# Paired mutations in a minibinder against SsrA-binding protein

The target is SsrA-binding protein from unclassified Elusimicrobiota, possibly a single domain of it: MAEDNKRVVVRNRGVFHEYSITEIYNAGIVLKGSEVKSLRQSRASLKDSYCKIEGGEIFIYNLYISPYEQSKAFTPNPKRKRKLLLHKQEINRLIGKTTQRGLALVPVEIYFEKSQYAKVAVGVAKKKKSYDKREAIKLRDIEREIRGVRGV

The starting binder has 70 residues: MKVILTKERFRALLEHAKKHMTAASAEALFDAYFPDGPDEIELDKEDANNLLGIIYYFMGGEEAEEARAQ

Predicted complex (target, then binder):
């Protein structure tokens, strides 16, 4: 019932194959005018996107938002870095979590709250899928690991 | 319909939003809309709803309602 006002417009489906998501934080996002229109039409992609804390703030990288229309000279870069907006307490909490080994911040989906403003669901994730990739790397990394071993 | 947002009004809204938003985030919003020049910007209704909705989300209910009435 209360969830009827949430409209998901972009999903990061590949993230569930690479990570185990343990928590979700719902962030605002700093957009430039025409970008919100493209998002409402689901003309965006979270493929290969990730979030990162820099200087006590959180950013989303590799979020693609398609140009909406031929705007004047102020068309933003479709893949520009964008700042996410969280309450101060949430940022502090995420800083603590991302200092742990193996925890990453990954965008799970973008949605419109109450059909008015865009938010990004940010997942706190563990790299469980990297264990599966160790077998795929096994042949190449054996040579490098042999070089890296020192009289252990 | 278009909404005219002055630099001064936007700063005032951001000062209220800083109750919950970091100062750096508020400045990033300001710089996204007023990077270097005009004292006003013009937003269509959809863009204004998105921007103001995010700002109001960080203000708290009572302050957001007062700002919306202006």
């Amino acid at each position: 019932m209360a969830e009827d006002n949430k409209r998901v417009v972009v999903r990061n489906r590949g993230v569930f194959h690479e990570y185990s998501i343990t928590e979700i934080y719902n962030a605002g996002i700093v957009l430039k005018g025409s970008e919100v229109k493209s998002l409402r039409q689901s003309r965006a992609s979270l493929k290969d996107s990730y979030c990162k804390i820099e200087g006590g703030e959180i950013f989303i990288y590799n979020l693609y938002i398609s140009p909406y229309e031929q705007s004047k000279a102020f068309t933003p870069n479709p893949k520009r870095k964008r700042k996410l907006l969280l309450h101060k307490q949430e940022i502090n909490r995420l800083i603590g979590k991302t200092t742990q080994r193996g925890l990453a911040l990954v965008p799970v989906e973008i949605y419109f709250e109450k059909s008015q403003y865009a938010k990004v669901a940010v997942g706190v994730a563990k790299k469980k899928k990297s264990y599966d990739k160790r077998e795929a790397i096994k042949l190449r990394d054996i040579e490098r690991e042999i070089r890296g071993v020192r009289g252990v | 319909m278009k909404v005219i947002l002055t630099k001064e009004r936007f700063r005032a809204l951001l000062e209220h939003a800083k109750k919950h938003m970091t100062a750096a985030s508020a400045e990033a919003l300001f710089d996204a809309y007023f990077p270097d020049g005009p004292d006003e910007i013009e937003l269509d209704k959809e863009d204004a709803n998105n921007l103001l909705g995010i700002i109001y989300y960080f203000m708290g209910g009572e302050e957001a309602e007062e700002a919306r009435a202006q």

On the target, the site combines nonpolar side chains (Val30, Val36, Leu85) and Tyr117 with a largely basic border (Lys37, Arg40, Lys83, Lys88, Lys119). All structures here are computed, and changes in binding reflect a model's assessment of each interface rather than a measurement. Each variant is built on the running best and compared with it. Mutated residues belong to the binder, and their contact partners to the target.

## Glutamate at 21, phenylalanine at 33

Glutamate replaces loop residue Met21, which grazes Leu85 and Lys88, and phenylalanine replaces Tyr33, which brushes Leu31 from helix 2. If these mutations are introduced, predicted binding weakens sharply. No reliable pose emerges, which such slight original contacts do not explain.

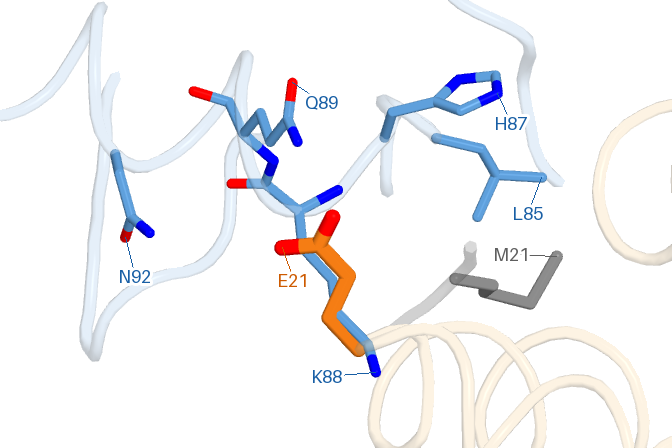
Glutamate in place of Met21, overlaid on the earlier pose near target Leu85 and Lys88, with the old side chain gray, the new orange and target residues blue. Only one of the repeated predictions is pictured each time, with dashes for its possible hydrogen bonds; some don't hold up in repeat predictions, and the text doesn't count them.

## Valine at 28, tyrosine at 58

Ala28 in helix 2 rests against Lys83, while Phe58 in helix 3 covers Leu85, Leu86 and His87. With valine and tyrosine in their respective places, the modelled grip is far worse. The binder cannot be placed with confidence; either addition may crowd the interface.

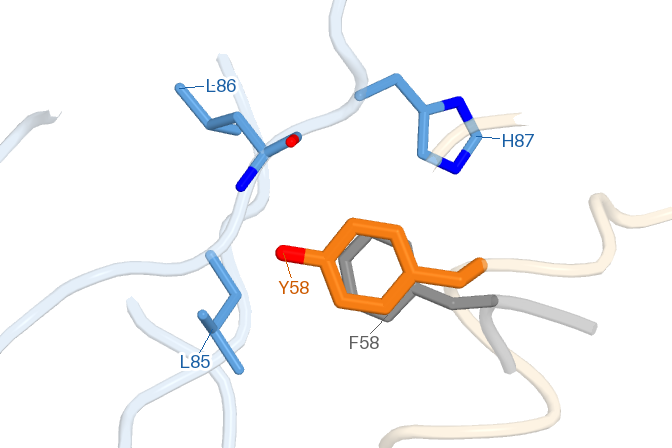
Tyrosine in place of Phe58, beside target Leu85, Leu86 and His87.

## Glutamate at 47 and 57

Glutamate replaces two helix 3 residues: Asp47, which skims Gly33, Val36 and Lys37, and Tyr57, which lies against His87 and hydrogen-bonds to Lys119. For predicted binding the pair is beneficial, and it becomes the running best. Glu47 reaches Lys32 and hydrogen-bonds to the Gly33 backbone. The binder's Glu57 forms a salt bridge with Lys119 and hydrogen bonds with Tyr117 and His87. Long acidic side chains plausibly suit this basic border.

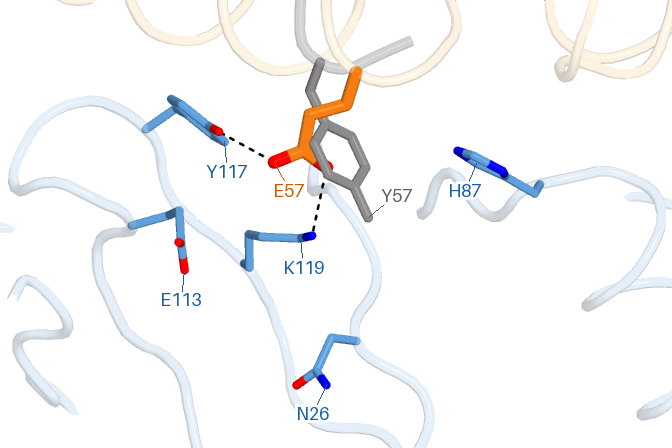
Glutamate in place of Tyr57, beside target His87, Tyr117 and Lys119.

## Glycine at 28, serine at 54

Glycine replaces Ala28, still against Lys83, and serine replaces Ile54, which packs from helix 3 against Gly28, Ile29, Leu85 and Tyr117. If both are introduced, computed binding improves, and both are carried forward. The new residues make only glancing contact, but the binder's Thr22 and Ala24 now meet Gly56, and its Leu29 meets Lys83. Removing bulk may let helix 2 settle more favorably.

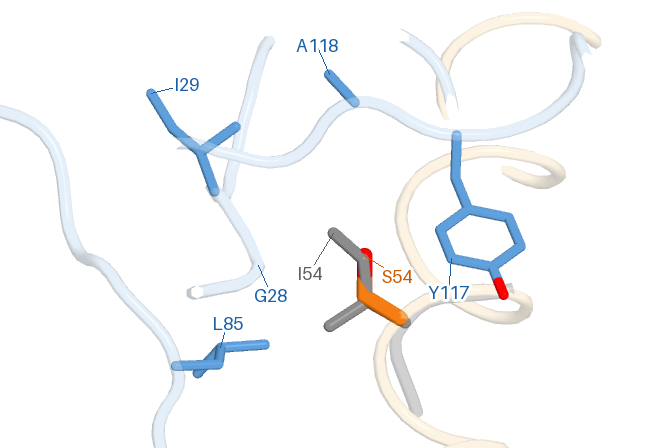
Serine in place of Ile54, beside target Gly28, Ile29, Leu85 and Tyr117.

## Glycine at 21 and 24

Met21 lightly touches Leu85 and Lys88, and Ala24 sits against Gly56. With glycine in place of each, the binder is predicted to grip much worse. No dependable pose remains, perhaps because the glycines loosen the loop and the start of helix 2.

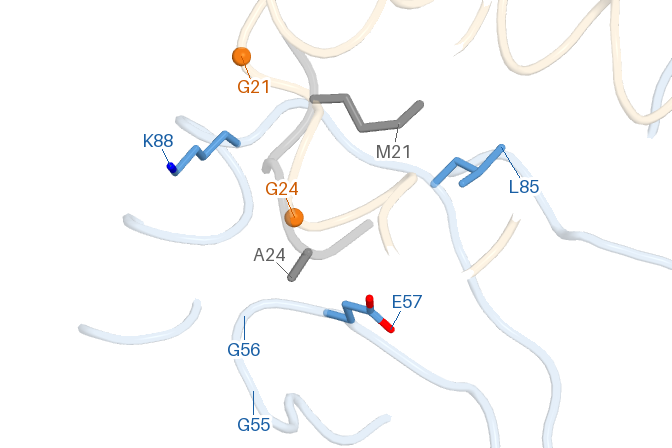
Glycines in place of Met21 and Ala24, near target Gly56, Leu85 and Lys88.

## Arginine at 18, aspartate at 47

Arginine replaces Lys18 in helix 1, whose contact with Lys88 is light, and aspartate replaces Glu47, the partner of Lys32 and Gly33. For modelled binding, this is very harmful. Arg18 only grazes Lys88, while Asp47 touches Gly33 but loses the hydrogen bond and Lys32. Since the charge is unchanged, reach probably matters at 47.

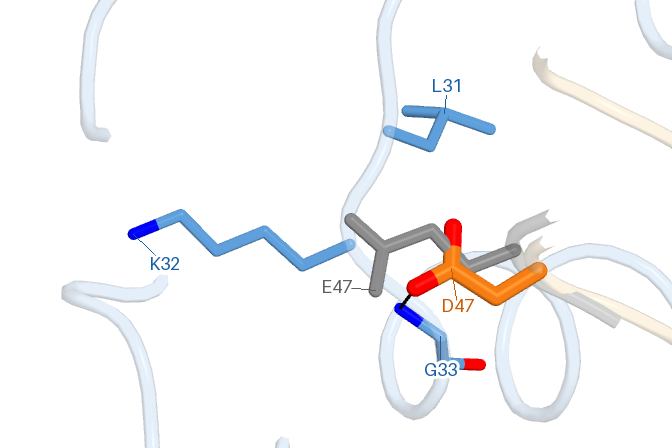
Aspartate in place of Glu47, beside target Lys32 and Gly33.

## Aspartate at 49, asparagine at 53

In helix 3, aspartate replaces Asn49, which brushes Gln116 and Tyr117, and asparagine replaces Gly53, which brushes Tyr117. If these are introduced, predicted binding strengthens, giving a new running best. Asn53 packs against Tyr117, whereas Asp49 remains peripheral. Fuller coverage of the ring may help, as may the added negative charge.

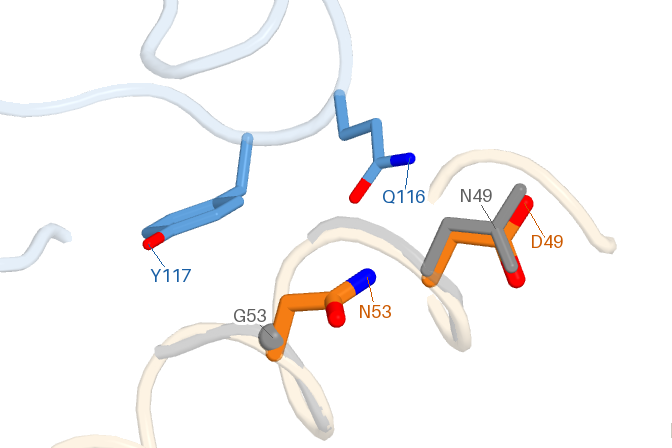
Aspartate and asparagine in place of Asn49 and Gly53, beside target Gln116 and Tyr117.

## Glycine at 33, aspartate at 46

Tyr33 now rests on Val30, and Glu46 in helix 3 lies along Val36 and Lys37 while pairing with Arg40. With glycine in place of Tyr33 and aspartate in place of Glu46, the computed grip is far poorer. Asp46 keeps the salt bridge but leaves Val36 and Lys37, and the binder's Gly33 makes no lasting contact. Lost packing is a likely cause.

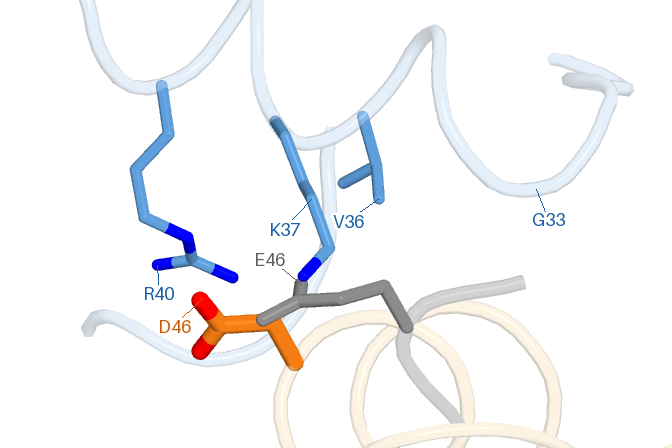
Aspartate in place of Glu46, beside target Val36, Lys37 and Arg40.

## Tryptophan at 29, valine at 58

Tryptophan replaces Leu29, which contacts Val30, Lys83 and Leu85 from helix 2, and valine replaces Phe58 over Leu85, Leu86 and His87. For predicted binding, the exchange is strongly detrimental. Trp29 spreads further and hydrogen-bonds to the Leu84 backbone but leaves Lys83, while Val58 loses Leu86. The large ring may displace the binder, whose Lys18 also loses a hydrogen bond to Lys88.

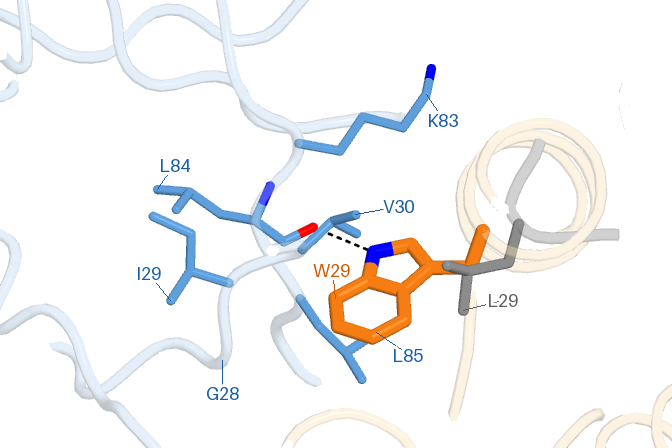
Tryptophan in place of Leu29, beside target Val30, Lys83, Leu84 and Leu85.

## Asparagine at 25, methionine at 33

Ser25 in helix 2 hydrogen-bonds to Lys83, and Tyr33 covers Val30. If asparagine and methionine take their respective places, modelled binding falls steeply. Asn25 only skims its neighbors, without those hydrogen bonds, and Met33 finds no stable partner. The compact serine and the aromatic ring each seem to fit better.

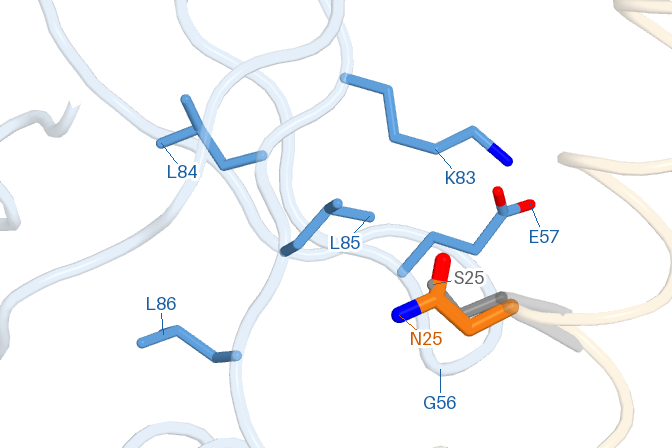
Asparagine in place of Ser25, near target Glu57, Lys83 and Leu85.

## Glutamate at 20, leucine at 30

Glutamate replaces His20 in helix 1, which lies against His87 and bonds backbone to backbone with Lys88. Leucine replaces Phe30, which has no persistent target contact. With these mutations, the predicted grip is about the same, and the running best stands. Glu20 preserves both interactions and Leu30 stays clear of the target. The main-chain bond probably explains the tolerance at 20.

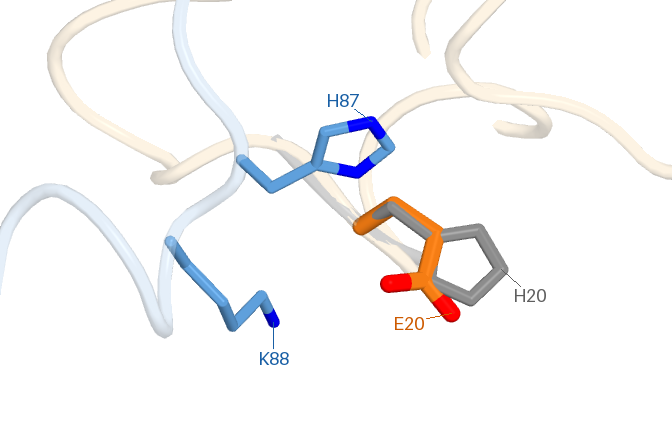
Glutamate in place of His20, beside target His87 and Lys88.

## Phenylalanine at 29, leucine at 46

Phenylalanine replaces Leu29, against Val30, Lys83 and Leu85, and leucine replaces Glu46, against Val36, Lys37 and Arg40. For computed binding, the combination is severely harmful. Phe29 loses Lys83, and Leu46 touches only Arg40, with no charge to offer it. Losing the salt bridge and adjacent packing probably contributes.

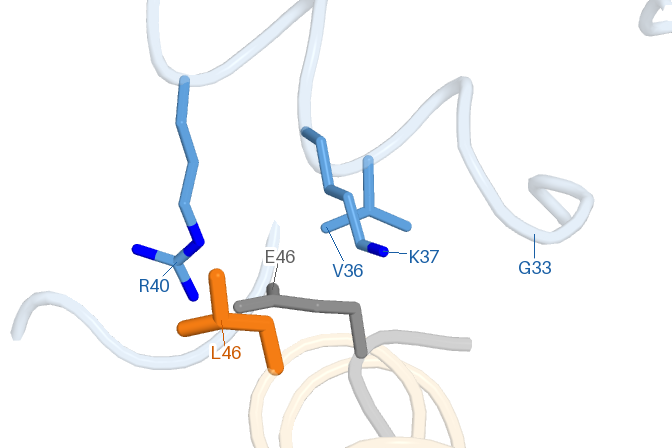
Leucine in place of Glu46, near target Val36, Lys37 and Arg40.

## Arginine at 25, asparagine at 28

Arginine replaces Ser25, hydrogen-bonded to Lys83, and asparagine replaces the binder's Gly28, which grazes the target's Glu57 and Lys83. If both are introduced, predicted binding weakens greatly. No trustworthy pose results. Both residues grow, possibly crowding helix 2, and arginine may also repel Lys83.

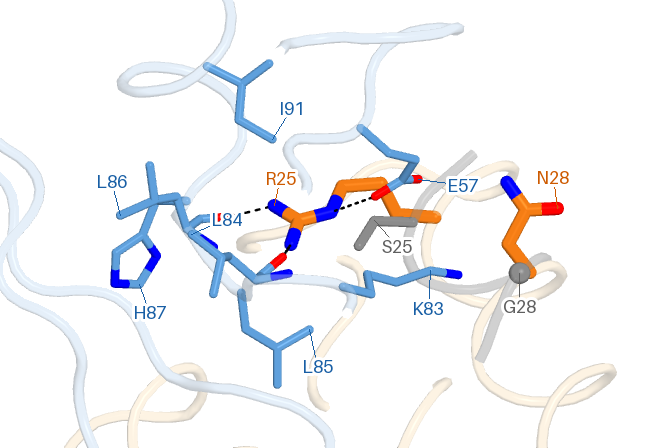
Arginine and asparagine in place of binder Ser25 and Gly28, near target Glu57, Lys83 and Leu85.

## Glutamine at 47, aspartate at 57

Glu47 engages Lys32 and Gly33, and the binder's Glu57 engages Tyr117 and Lys119. With glutamine at 47 and aspartate at 57, the modelled grip is worse. Asp57 retains its interactions, whereas Gln47 keeps Lys32 but loses the Gly33 hydrogen bond. This suggests, without proving, that position 47 needs charge as well as length.

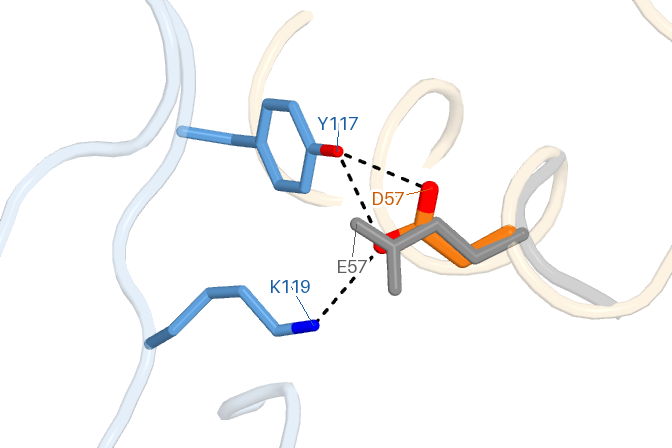
Aspartate in place of binder Glu57, beside target Tyr117 and Lys119.

## Tyrosine at 28, phenylalanine at 29

Tyrosine replaces the binder's Gly28, near Glu57 and Lys83, and phenylalanine replaces Leu29, against Val30, Lys83 and Leu85. For predicted binding, this is unfavorable. Tyr28 gains packing against Phe59 and Lys83, but Phe29 again leaves Lys83, and the binder's contacts with Gly56 disappear. The rings appear to shift helix 2.

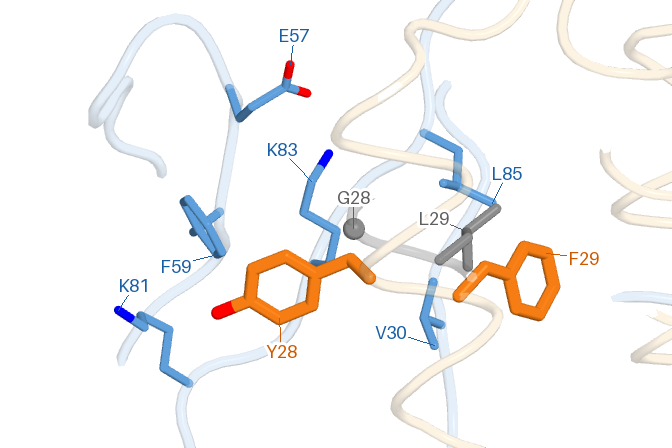
Tyrosine and phenylalanine in place of binder Gly28 and Leu29, beside target Val30, Phe59, Lys83 and Leu85.

## Glutamate at 49, leucine at 58

Glutamate replaces Asp49, which skims Tyr117, and leucine replaces Phe58, over Leu85, Leu86 and His87. If these are introduced, computed binding stays about level, and neither is retained. Glu49 has no stable contact. Leu58 loses Leu85 but holds Leu86 and His87, adding a backbone hydrogen bond to the latter, so an aromatic ring seems dispensable here.

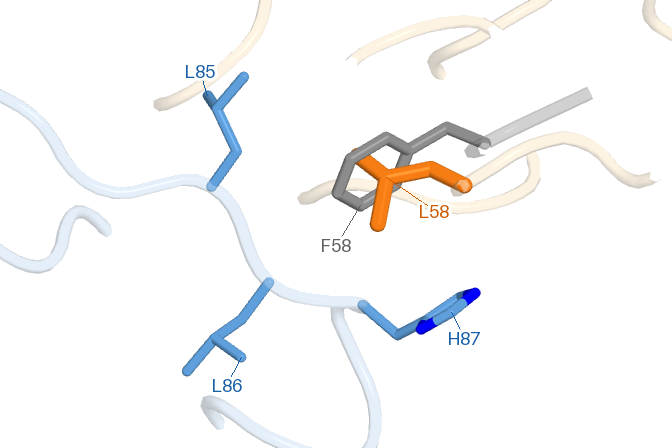
Leucine in place of Phe58, near target Leu85, Leu86 and His87.

## Valine at 54, tryptophan at 57

Ser54 lightly touches Gly28, Leu85, Tyr117 and Ala118, and the binder's Glu57 bonds to Tyr117 and Lys119. With valine at 54 and tryptophan at 57, the expected grip is much worse. Val54 packs more closely, and Trp57 lies against His87, Tyr117 and Lys119, but the hydrogen bond and salt bridge vanish. Added bulk apparently cannot replace them.

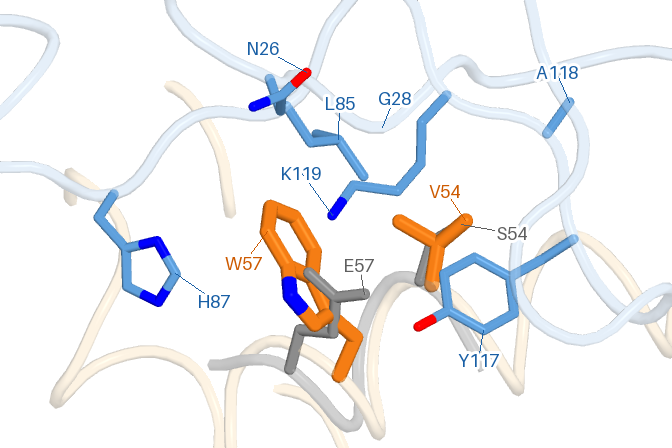
Valine and tryptophan in place of binder Ser54 and Glu57, beside target Leu85, His87, Tyr117 and Lys119.

## Serine at 47, tryptophan at 58

Serine replaces Glu47, at Lys32 and Gly33, and tryptophan replaces Phe58, at Leu85, Leu86 and His87. For predicted binding, the pair is very damaging. The model settles on no credible pose; serine may be too short, or tryptophan too large.

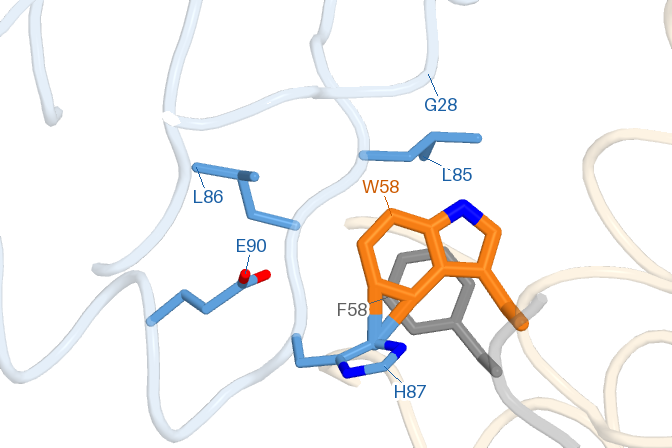
Tryptophan in place of Phe58, near target Leu85, Leu86 and His87.

## The resulting design and the target's preferences

The overall best carries Gly28, Glu47, Asp49, Asn53, Ser54 and Glu57. Its interface is confidently modelled, and its predicted binding is far better than that of the start.

Its sequence is: MKVILTKERFRALLEHAKKHMTAASAEGLFDAYFPDGPDEIELDKEEADNLLNSIYEFMGGEEAEEARAQ

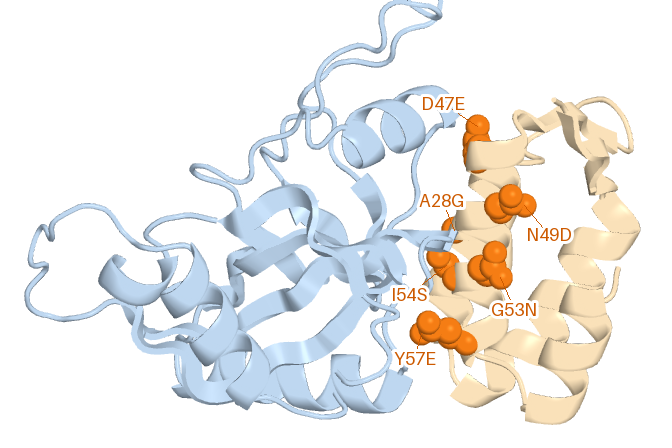
The final complex, with the target pale blue, the binder pale orange and side chains that differ from the start as orange spheres.

Because mutations come in pairs, preferences at single positions remain inferences. The predictions favor acidic residues along binder helix 3: glutamate at 46 for Arg40, glutamate at 47 for Lys32 and the Gly33 backbone, and a carboxylate at 57 for Tyr117 and Lys119. Asparagine at 53 suits Tyr117, and phenylalanine or leucine at 58 suits Leu86 and His87. In binder helix 2, they favor Ser25 against Lys83, Leu29 against Val30, Lys83 and Leu85, and Tyr33 over Val30, with small residues at 28 and, in helix 3, at 54.

Binder Asp44 and Asn50, never varied, bond to Lys37 and to the Ile29 and Ala118 backbones respectively, while binder residues 18 to 20 hold Lys88 through their main chain. Positions 20, 30 and 49 appear tolerant. The predictions disfavor shortening or neutralizing the binder's glutamates at 46 and 47, enlarging its residues 25, 28, 29 or 58, and exchanging the acid at 57 for an aromatic ring.